# Side-chain changes at a nanobody interface with a DUF6950 protein

The target is a DUF6950 family protein from the Rhizobium/Agrobacterium group. The site addressed by the nanobody combines a helical face, neighboring strands and the loops beside them.

Target sequence: MMCIEGALRAYVEAAEKQPVVWGESDCSAWAAKWVGAFHGRKLSVPHWRSQVEARQLIAEAGSLAALWTKVLSEYGLQQRYGAPEAGDVGIIETQVAGQVGVIFIHDALVVWRGEPAGARFLRPHPKAIVKVWALI

Starting nanobody sequence: QVQLQESGGGLVQAGGSLRLSCAASGIEVSISDAAWYRQTPGKQRERIAIITRGGITNYVDSVKGRFTISRDDAKNTMYLQMNSLIPEDTAVYYCNLDLRGRGLSFNFWGRGTQVTVSS

Here is the predicted structure of the unmutated complex.
Amino acid sequence: MMCIEGALRAYVEAAEKQPVVWGESDCSAWAAKWVGAFHGRKLSVPHWRSQVEARQLIAEAGSLAALWTKVLSEYGLQQRYGAPEAGDVGIIETQVAGQVGVIFIHDALVVWRGEPAGARFLRPHPKAIVKVWALI
Amino acid sequence: QVQLQESGGGLVQAGGSLRLSCAASGIEVSISDAAWYRQTPGKQRERIAIITRGGITNYVDSVKGRFTISRDDAKNTMYLQMNSLIPEDTAVYYCNLDLRGRGLSFNFWGRGTQVTVSS
Repeated sequence: MMCIEGALRAYVEAAEKQPVVWGESDCSAWAAKWVGAFHGRKLSVPHWRSQVEARQLIAEAGSLAALWTKVLSEYGLQQRYGAPEAGDVGIIETQVAGQVGVIFIHDALVVWRGEPAGARFLRPHPKAIVKVWALI
Repeated sequence: QVQLQESGGGLVQAGGSLRLSCAASGIEVSISDAAWYRQTPGKQRERIAIITRGGITNYVDSVKGRFTISRDDAKNTMYLQMNSLIPEDTAVYYCNLDLRGRGLSFNFWGRGTQVTVSS
């Protein structure tokens, strides 16, 4: 098993050249798929091919956080209530895109995928952090 | 995608001033150590000014007192004010953001802007 920091850097660097593809590498899927990439086991995620389908699935679950709760609990991750650690995944609330899936790095900074391509980095306001799951 | 775009370069006479700008997208300047580098043909790229995310600035001796690095977090932009320019300042100037962490860093570069100081 690779160390979290090295594996995370490789995962983020691979995303820099890749377009955002709904159902594969969008803001809902990319961060969750990091969990599967790290552990070497695929997540059981609902399939979608468009933003419209993603919104319908999210609405059926109640929220992106609710959808991730179902998927990640079935995968075996535990919610983290304390400070996020590097490699953890979570949901933040954004003004522009609503809830998005993120990967935490150092110092509670996050990386996530938004259109059109590559990774984006920010420090979320603490109140914007909706839910965090421990990677290990 | 992180992108850094320099602007403000050009041709200026010795003794003149220029202000370089570096607009960032995909990353917040405020969470990074921000720096300006320059490079002349045949030489290694040299860091000439840095402003840390904590706001501490440092300069190399050759520009100290003449150049000022700053940032505007609201505009997600950093600047280099260059005064009292001399021909030796002629170079391509690059902005750099370093998202520094313990064991995990990400480093981003602009494409560069030419500054030419004529005598």

The target's helical face presents E5, L8, R9 and V12. Its strands carry I105, H106, L109, R120, F121 and L122, with D107 and R123 in adjoining loops. The nanobody meets this surface through its N terminus, CDR1 and CDR3.

All structures and effects on binding reported here come from computation rather than experiment. Each step modifies the incumbent, the best design so far, and is compared with it.

## The hydrophobic patch around target F121

Step 1 makes L99I in CDR3, where leucine rests against target L109 and F121. The variant ranks about level with the incumbent and is not adopted. Isoleucine keeps the F121 contact but loses L109, suggesting that the latter is dispensable at this position.

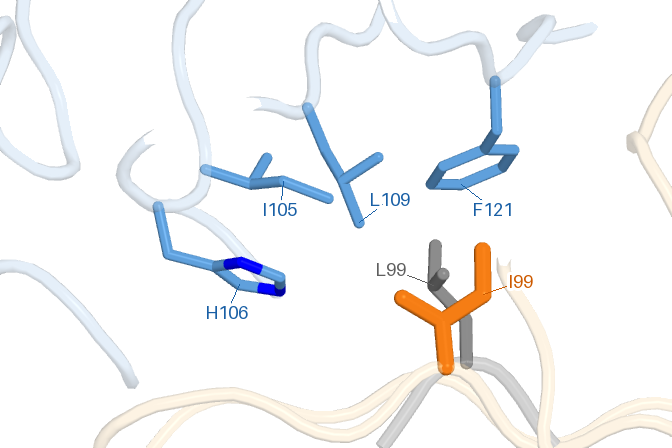
L99I beside target L109 and F121, with the old side chain in gray, the new one in orange and target residues in blue. The close-ups each come from a single predicted structure, whose polar contacts are dashed; some don't hold up in repeat predictions, and the text doesn't count them.

Step 2 combines L99W+L104K+F106I in CDR3. Binder L99 touches target L109 and F121, while L104 lies against target E5, L8, R9 and I105 and hydrogen bonds through its backbone to H106. Binder F106 meets target R9, V12, I105 and F121. The combination ranks far lower. Its placement is uncertain, and although it plausibly disrupts nonpolar packing, no single change can be blamed.

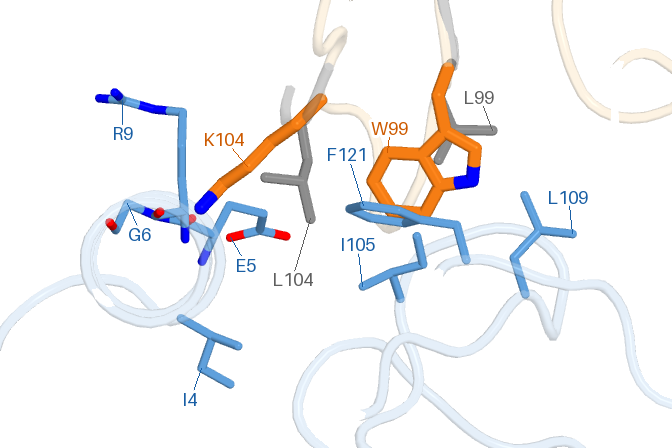
L104K and L99W, overlaid on the incumbent's pose, near target E5, R9, L109 and F121.

Step 3 introduces G26R+S105L+F106L. In CDR1, G26 shares a backbone hydrogen bond with target F121. In CDR3, S105 grazes target R9, and F106 spans helix and strands. This variant comes out behind in the prediction, with no dependable geometry. Loss of the aromatic ring or added positive charge near target R120 could contribute.

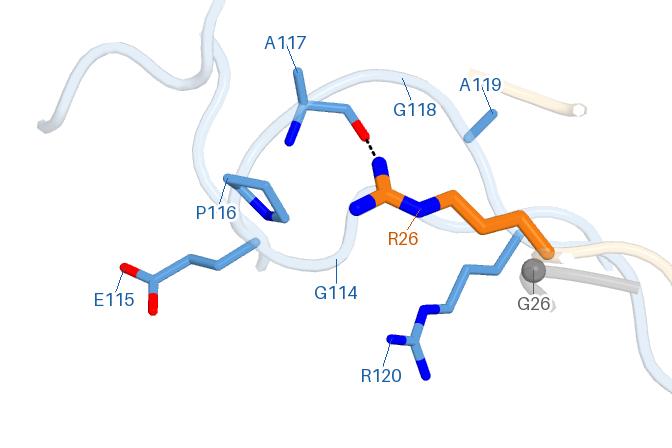
G26R beside the target segment from G114 to R120.

Step 4 tests I31L in CDR1, where isoleucine contacts target L109 and L122. The design ranks worse, and its new contacts cannot be assigned. Because the two side chains are isomers, branching is a likelier cause than size or polarity.

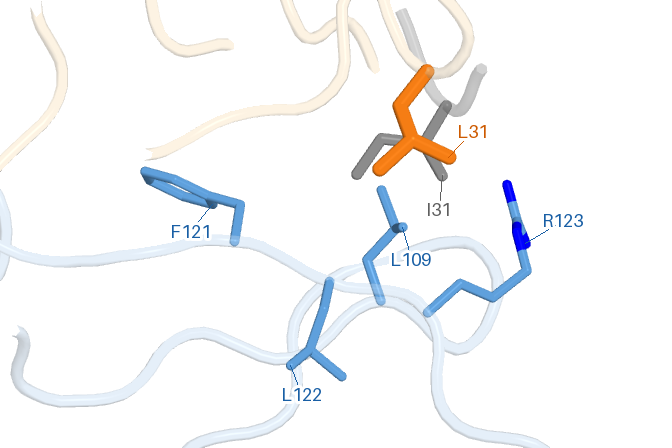
I31L with target L109, F121, L122 and R123.

In step 5, F106Q replaces the binder ring that sits among target R9, V12, I105 and F121. The variant falls far behind in the prediction. No reliable arrangement emerges, but a polar amide is probably a poor cover for this largely nonpolar surface.

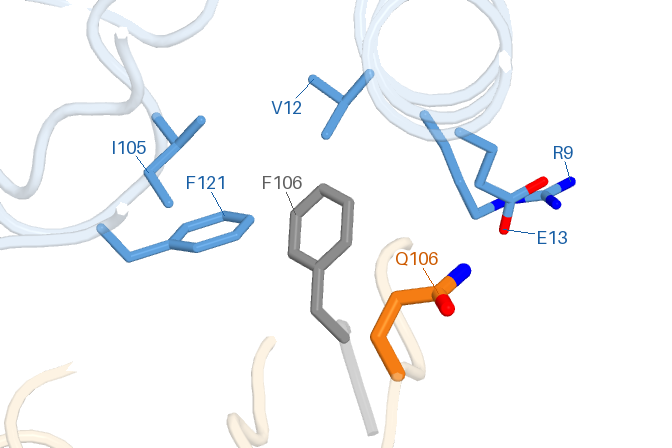
F106Q, overlaid on the incumbent's pose, among target R9, V12, I105 and F121.

Step 6 makes I27E at a CDR1 residue that leans on target F121. It ranks lower, and the model leaves its position unsettled. A carboxylate is costly to remove from water and would likely gain little against a phenyl ring.

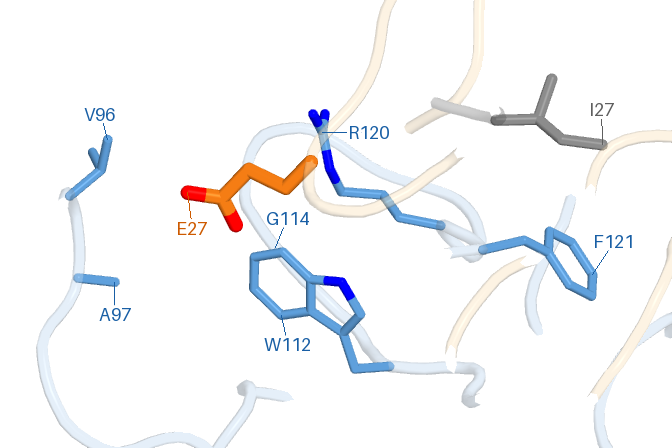
I27E, overlaid on the incumbent's pose, near target W112, R120 and F121.

Step 7, L99G, removes the binder side chain that meets target L109 and F121. The result ranks far worse and cannot be placed reliably. Since isoleucine is tolerated here, the likely cause is lost nonpolar bulk, perhaps with added flexibility in CDR3. The starting design remains the incumbent.

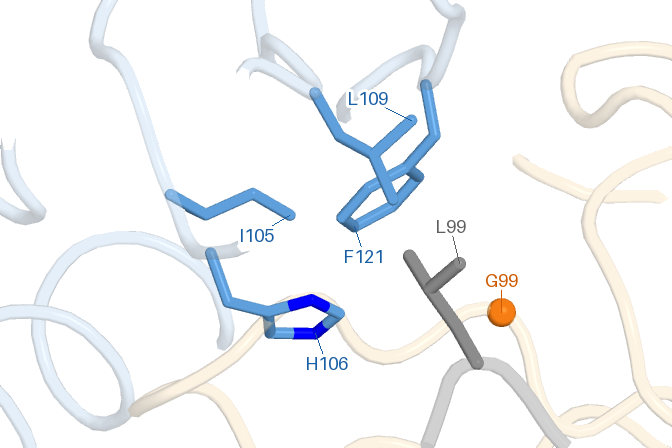
L99G, overlaid on the incumbent's pose, with target I105, L109 and F121.

## The strand edges and adjoining loops

Step 8 makes G26D in CDR1, where glycine offers only its backbone hydrogen bond to target F121. The variant comes out ahead in the prediction and becomes the incumbent. Aspartate keeps that bond, lies against target R120 and forms a salt bridge with it. This charge pairing apparently outweighs the loss of a backbone hydrogen bond between binder Q1 and target A119.

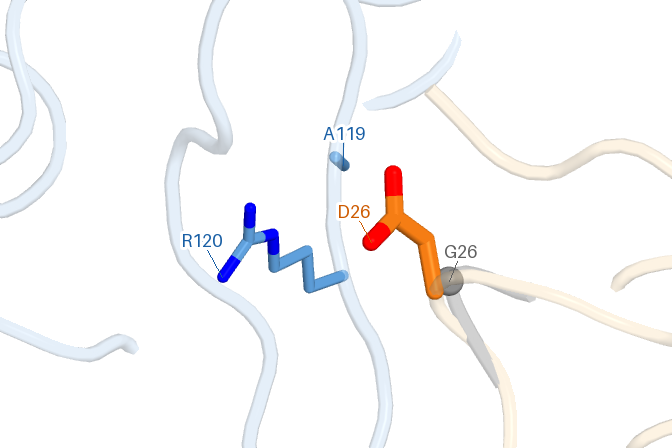
G26D next to target A119 and R120.

Step 9 applies D26E+R53H+L104W. Binder D26 pairs with target R120, R53 in CDR2 brushes target H106, and L104 contacts target E5, R9 and I105. The design ranks far lower, with an uncertain orientation. Tryptophan may crowd the helix, or the longer acid may fit less well, but the changes are not separated.

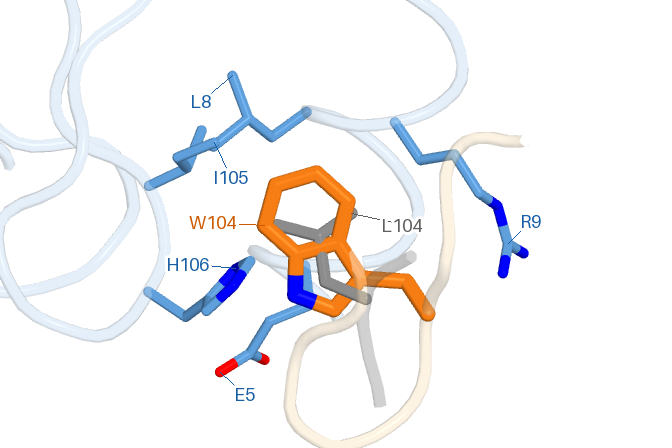
L104W among target E5, L8, R9, I105 and H106.

Step 10 makes G101R in CDR3, where the glycine backbone hydrogen bonds to target H106. This design ranks far higher, so the incumbent now carries G26D+G101R. The arginine extends across target H106, D107 and L109 and forms a salt bridge with D107, while the backbone of binder R102 takes up a hydrogen bond to H106. The added packing and charge pairing probably more than offset the nearby positive charge of target R123.

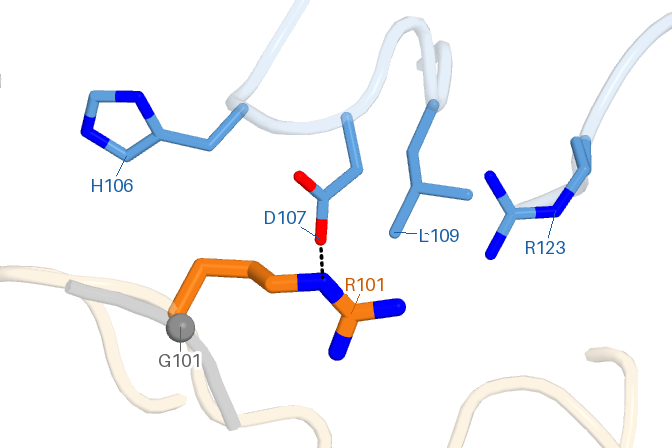
G101R with target H106, D107, L109 and R123.

## CDR1 along the strand and CDR3 against the helix

Step 11 combines I27L+E28W+L104R. Binder I27 touches target F121. Its neighbor E28 pairs backbones with F121, rests on target L122 and hydrogen bonds to the backbone of R123. Binder L104 meets target E5, L8, R9 and I105. The variant comes out far behind, without a trustworthy structure. Placing arginine near target R9 is one possible cause, and disturbing the CDR1 strand pairing is another.

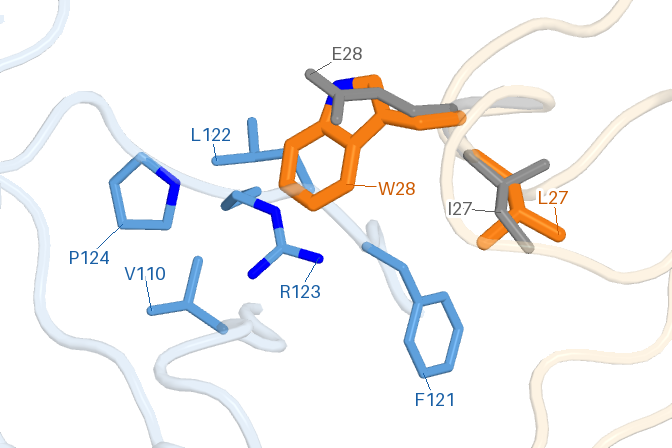
E28W and I27L, overlaid on the incumbent's pose, along target F121, L122 and R123.

Step 12 makes I27V+R101K+F106L. Binder I27 contacts target F121, R101 bridges to target D107, and F106 covers target R9, V12 and F121. The combination ranks far worse, and its contacts are unresolved. Each change keeps the broad chemical class but shrinks the side chain, so lost packing may accumulate.

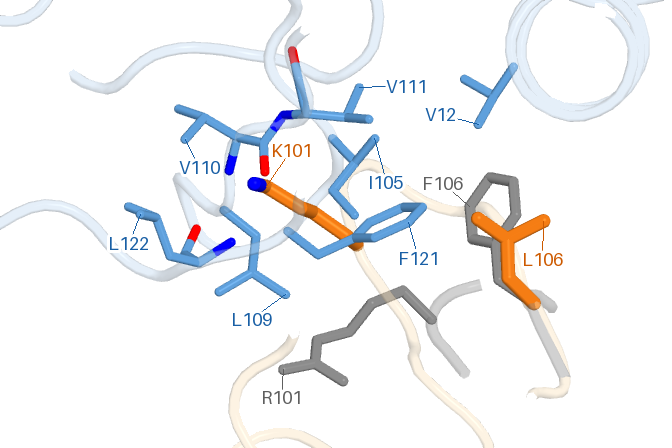
R101K and F106L, overlaid on the incumbent's pose, near target V12, I105, L109 and F121.

Step 13 tests I27V+G103L+S105G. Binder I27 sits on target F121, whereas G103 and S105 only skim target E5 and R9, respectively. The design ranks far lower and has no well-defined placement. Moving a glycine within CDR3 could alter the loop's shape, although I27V, shared with the previous step, may also matter.

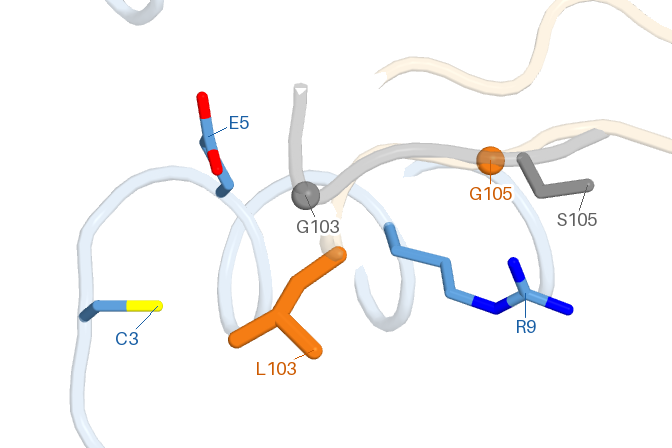
G103L and S105G beside target C3, E5 and R9.

In step 14, F106W enlarges the binder ring that touches target R9, V12 and F121. The ranking is essentially unchanged, and the incumbent stays. Tryptophan retains V12 and F121 and exchanges R9 for target I105. Together with the glutamine result, this suggests that the position suits a large nonpolar ring of either kind.

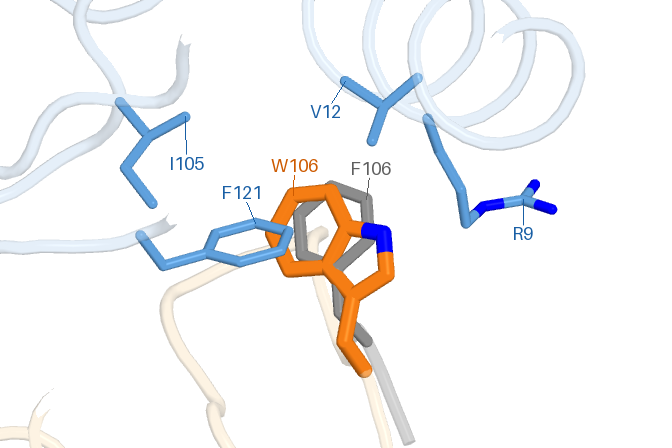
F106W among target R9, V12, I105 and F121.

Step 15 introduces D26F+G103E+F108L. Binder D26 holds the salt bridge to target R120, G103 lightly meets target E5, and F108 rests against target F121. The prediction puts this variant far behind and gives it no firm orientation. Phenylalanine cannot form the salt bridge, glutamate may repel E5, and leucine offers F121 less surface, so any of the changes could contribute.

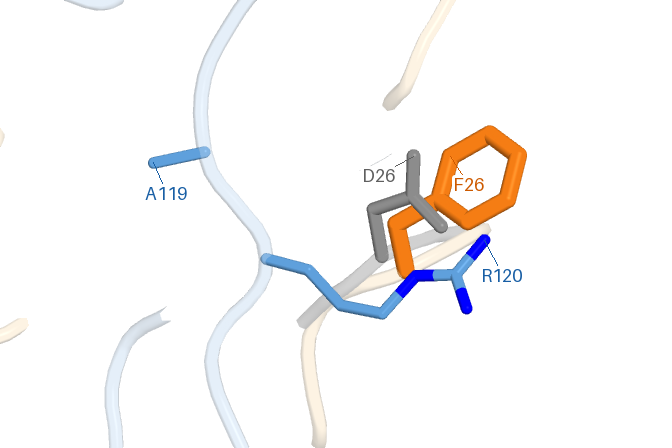
D26F, overlaid on the incumbent's pose, beside target A119 and R120.

Step 16 applies E28Q+S105R+F106W. Binder E28 runs along target F121, L122 and R123, S105 grazes target R9, and F106 contacts target R9, V12 and F121. The variant ranks better, and all three changes pass into the incumbent. Binder Q28 preserves the glutamate's interactions, R105 makes no lasting target contact, and W106 meets target V12, I105 and F121. These contacts do not explain the gain. F106W alone is neutral, which points to the other changes or to the combination.

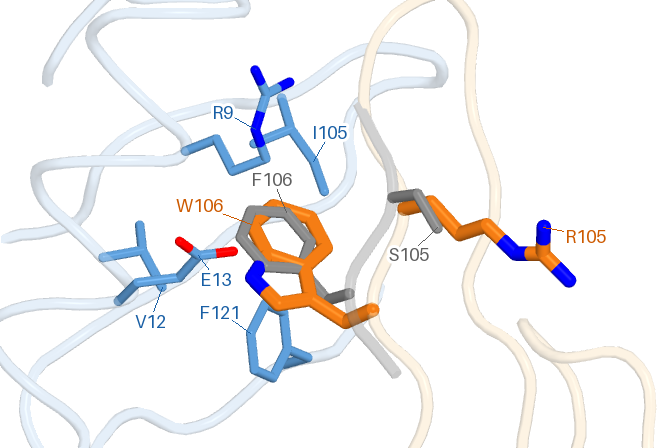
F106W and S105R with target R9, V12, E13, I105 and F121.

## The strand face at target L109 and F121

Step 17 makes L99R, replacing a binder leucine that now touches only target F121. It ranks far worse, and the complex cannot be modelled with confidence. Arginine probably brings a charge into a sheltered nonpolar position, consistent with the tolerance for isoleucine and the cost of glycine.

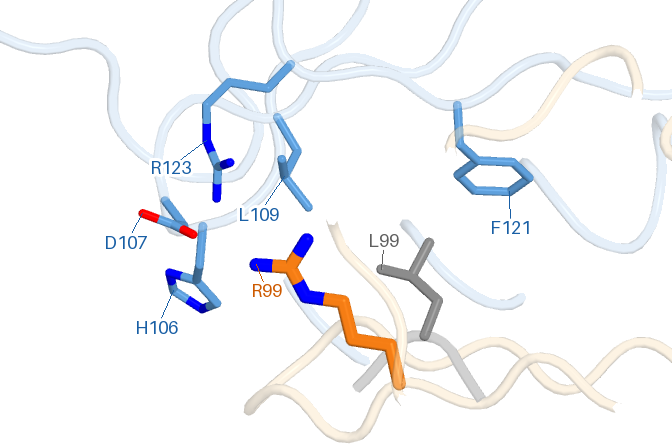
L99R, overlaid on the incumbent's pose, near target D107, L109, F121 and R123.

Step 18 repeats I31L in the current incumbent, where the isoleucine contacts target L109, F121, L122 and R123. The variant ranks lower and is not kept. Leucine holds L109, L122 and R123 but loses F121. Binder I27 also loses its contact with F121, and Q28 its backbone hydrogen bond to that residue. The altered branching thus appears to shift CDR1 away from the target ring, which may also account for step 4.

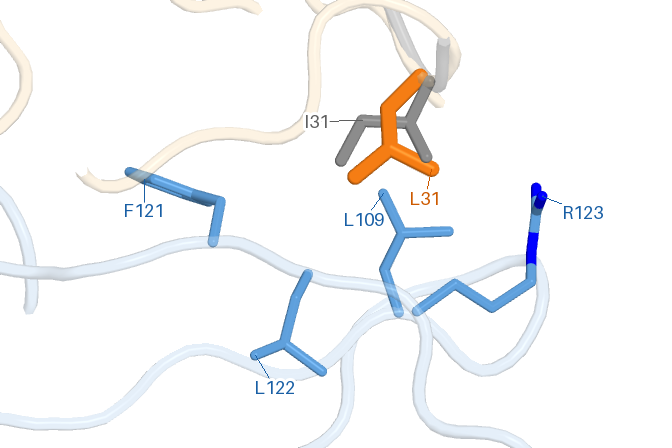
I31L against target L109, F121, L122 and R123.

## The interface as a whole

The best design is that of step 16, which carries G26D+E28Q+G101R+S105R+F106W. It ranks far higher than the starting nanobody, and its interface is predicted with confidence.

Final nanobody sequence: QVQLQESGGGLVQAGGSLRLSCAASDIQVSISDAAWYRQTPGKQRERIAIITRGGITNYVDSVKGRFTISRDDAKNTMYLQMNSLIPEDTAVYYCNLDLRRRGLRWNFWGRGTQVTVSS

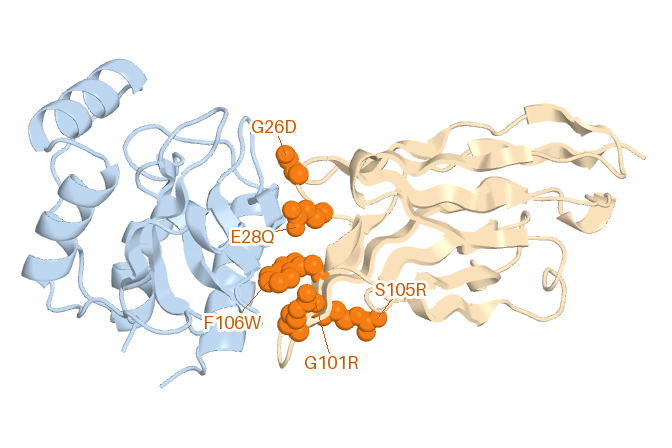
The final complex, with the target in pale blue, the binder in pale orange and side chains that differ from the start as orange spheres.

The predictions favor a binder that surrounds target F121 with nonpolar side chains, here V2, I27, I31, L99, W106 and F108. Single changes support isoleucine over leucine at binder position 31, leucine or isoleucine at 99, phenylalanine or tryptophan at 106, and isoleucine over an acid at 27. Binder L104 extends the packing to the target helix. Keeping it seems prudent, although it is only ever replaced alongside other changes.

Around this core, predicted binding benefits from complementary charges: aspartate at binder position 26 for target R120 and, most strongly, arginine at 101 for target D107. Both replace glycines and leave the nonpolar side chains in place, while CDR1 keeps its backbone pairing with the target strand. The predictions disfavor charge at binder positions 27 and 99, loss of the side chain at 99, and a polar residue at 106. Smaller aliphatic residues at 106 also appear only in lower-ranked designs, though their individual effect is untested.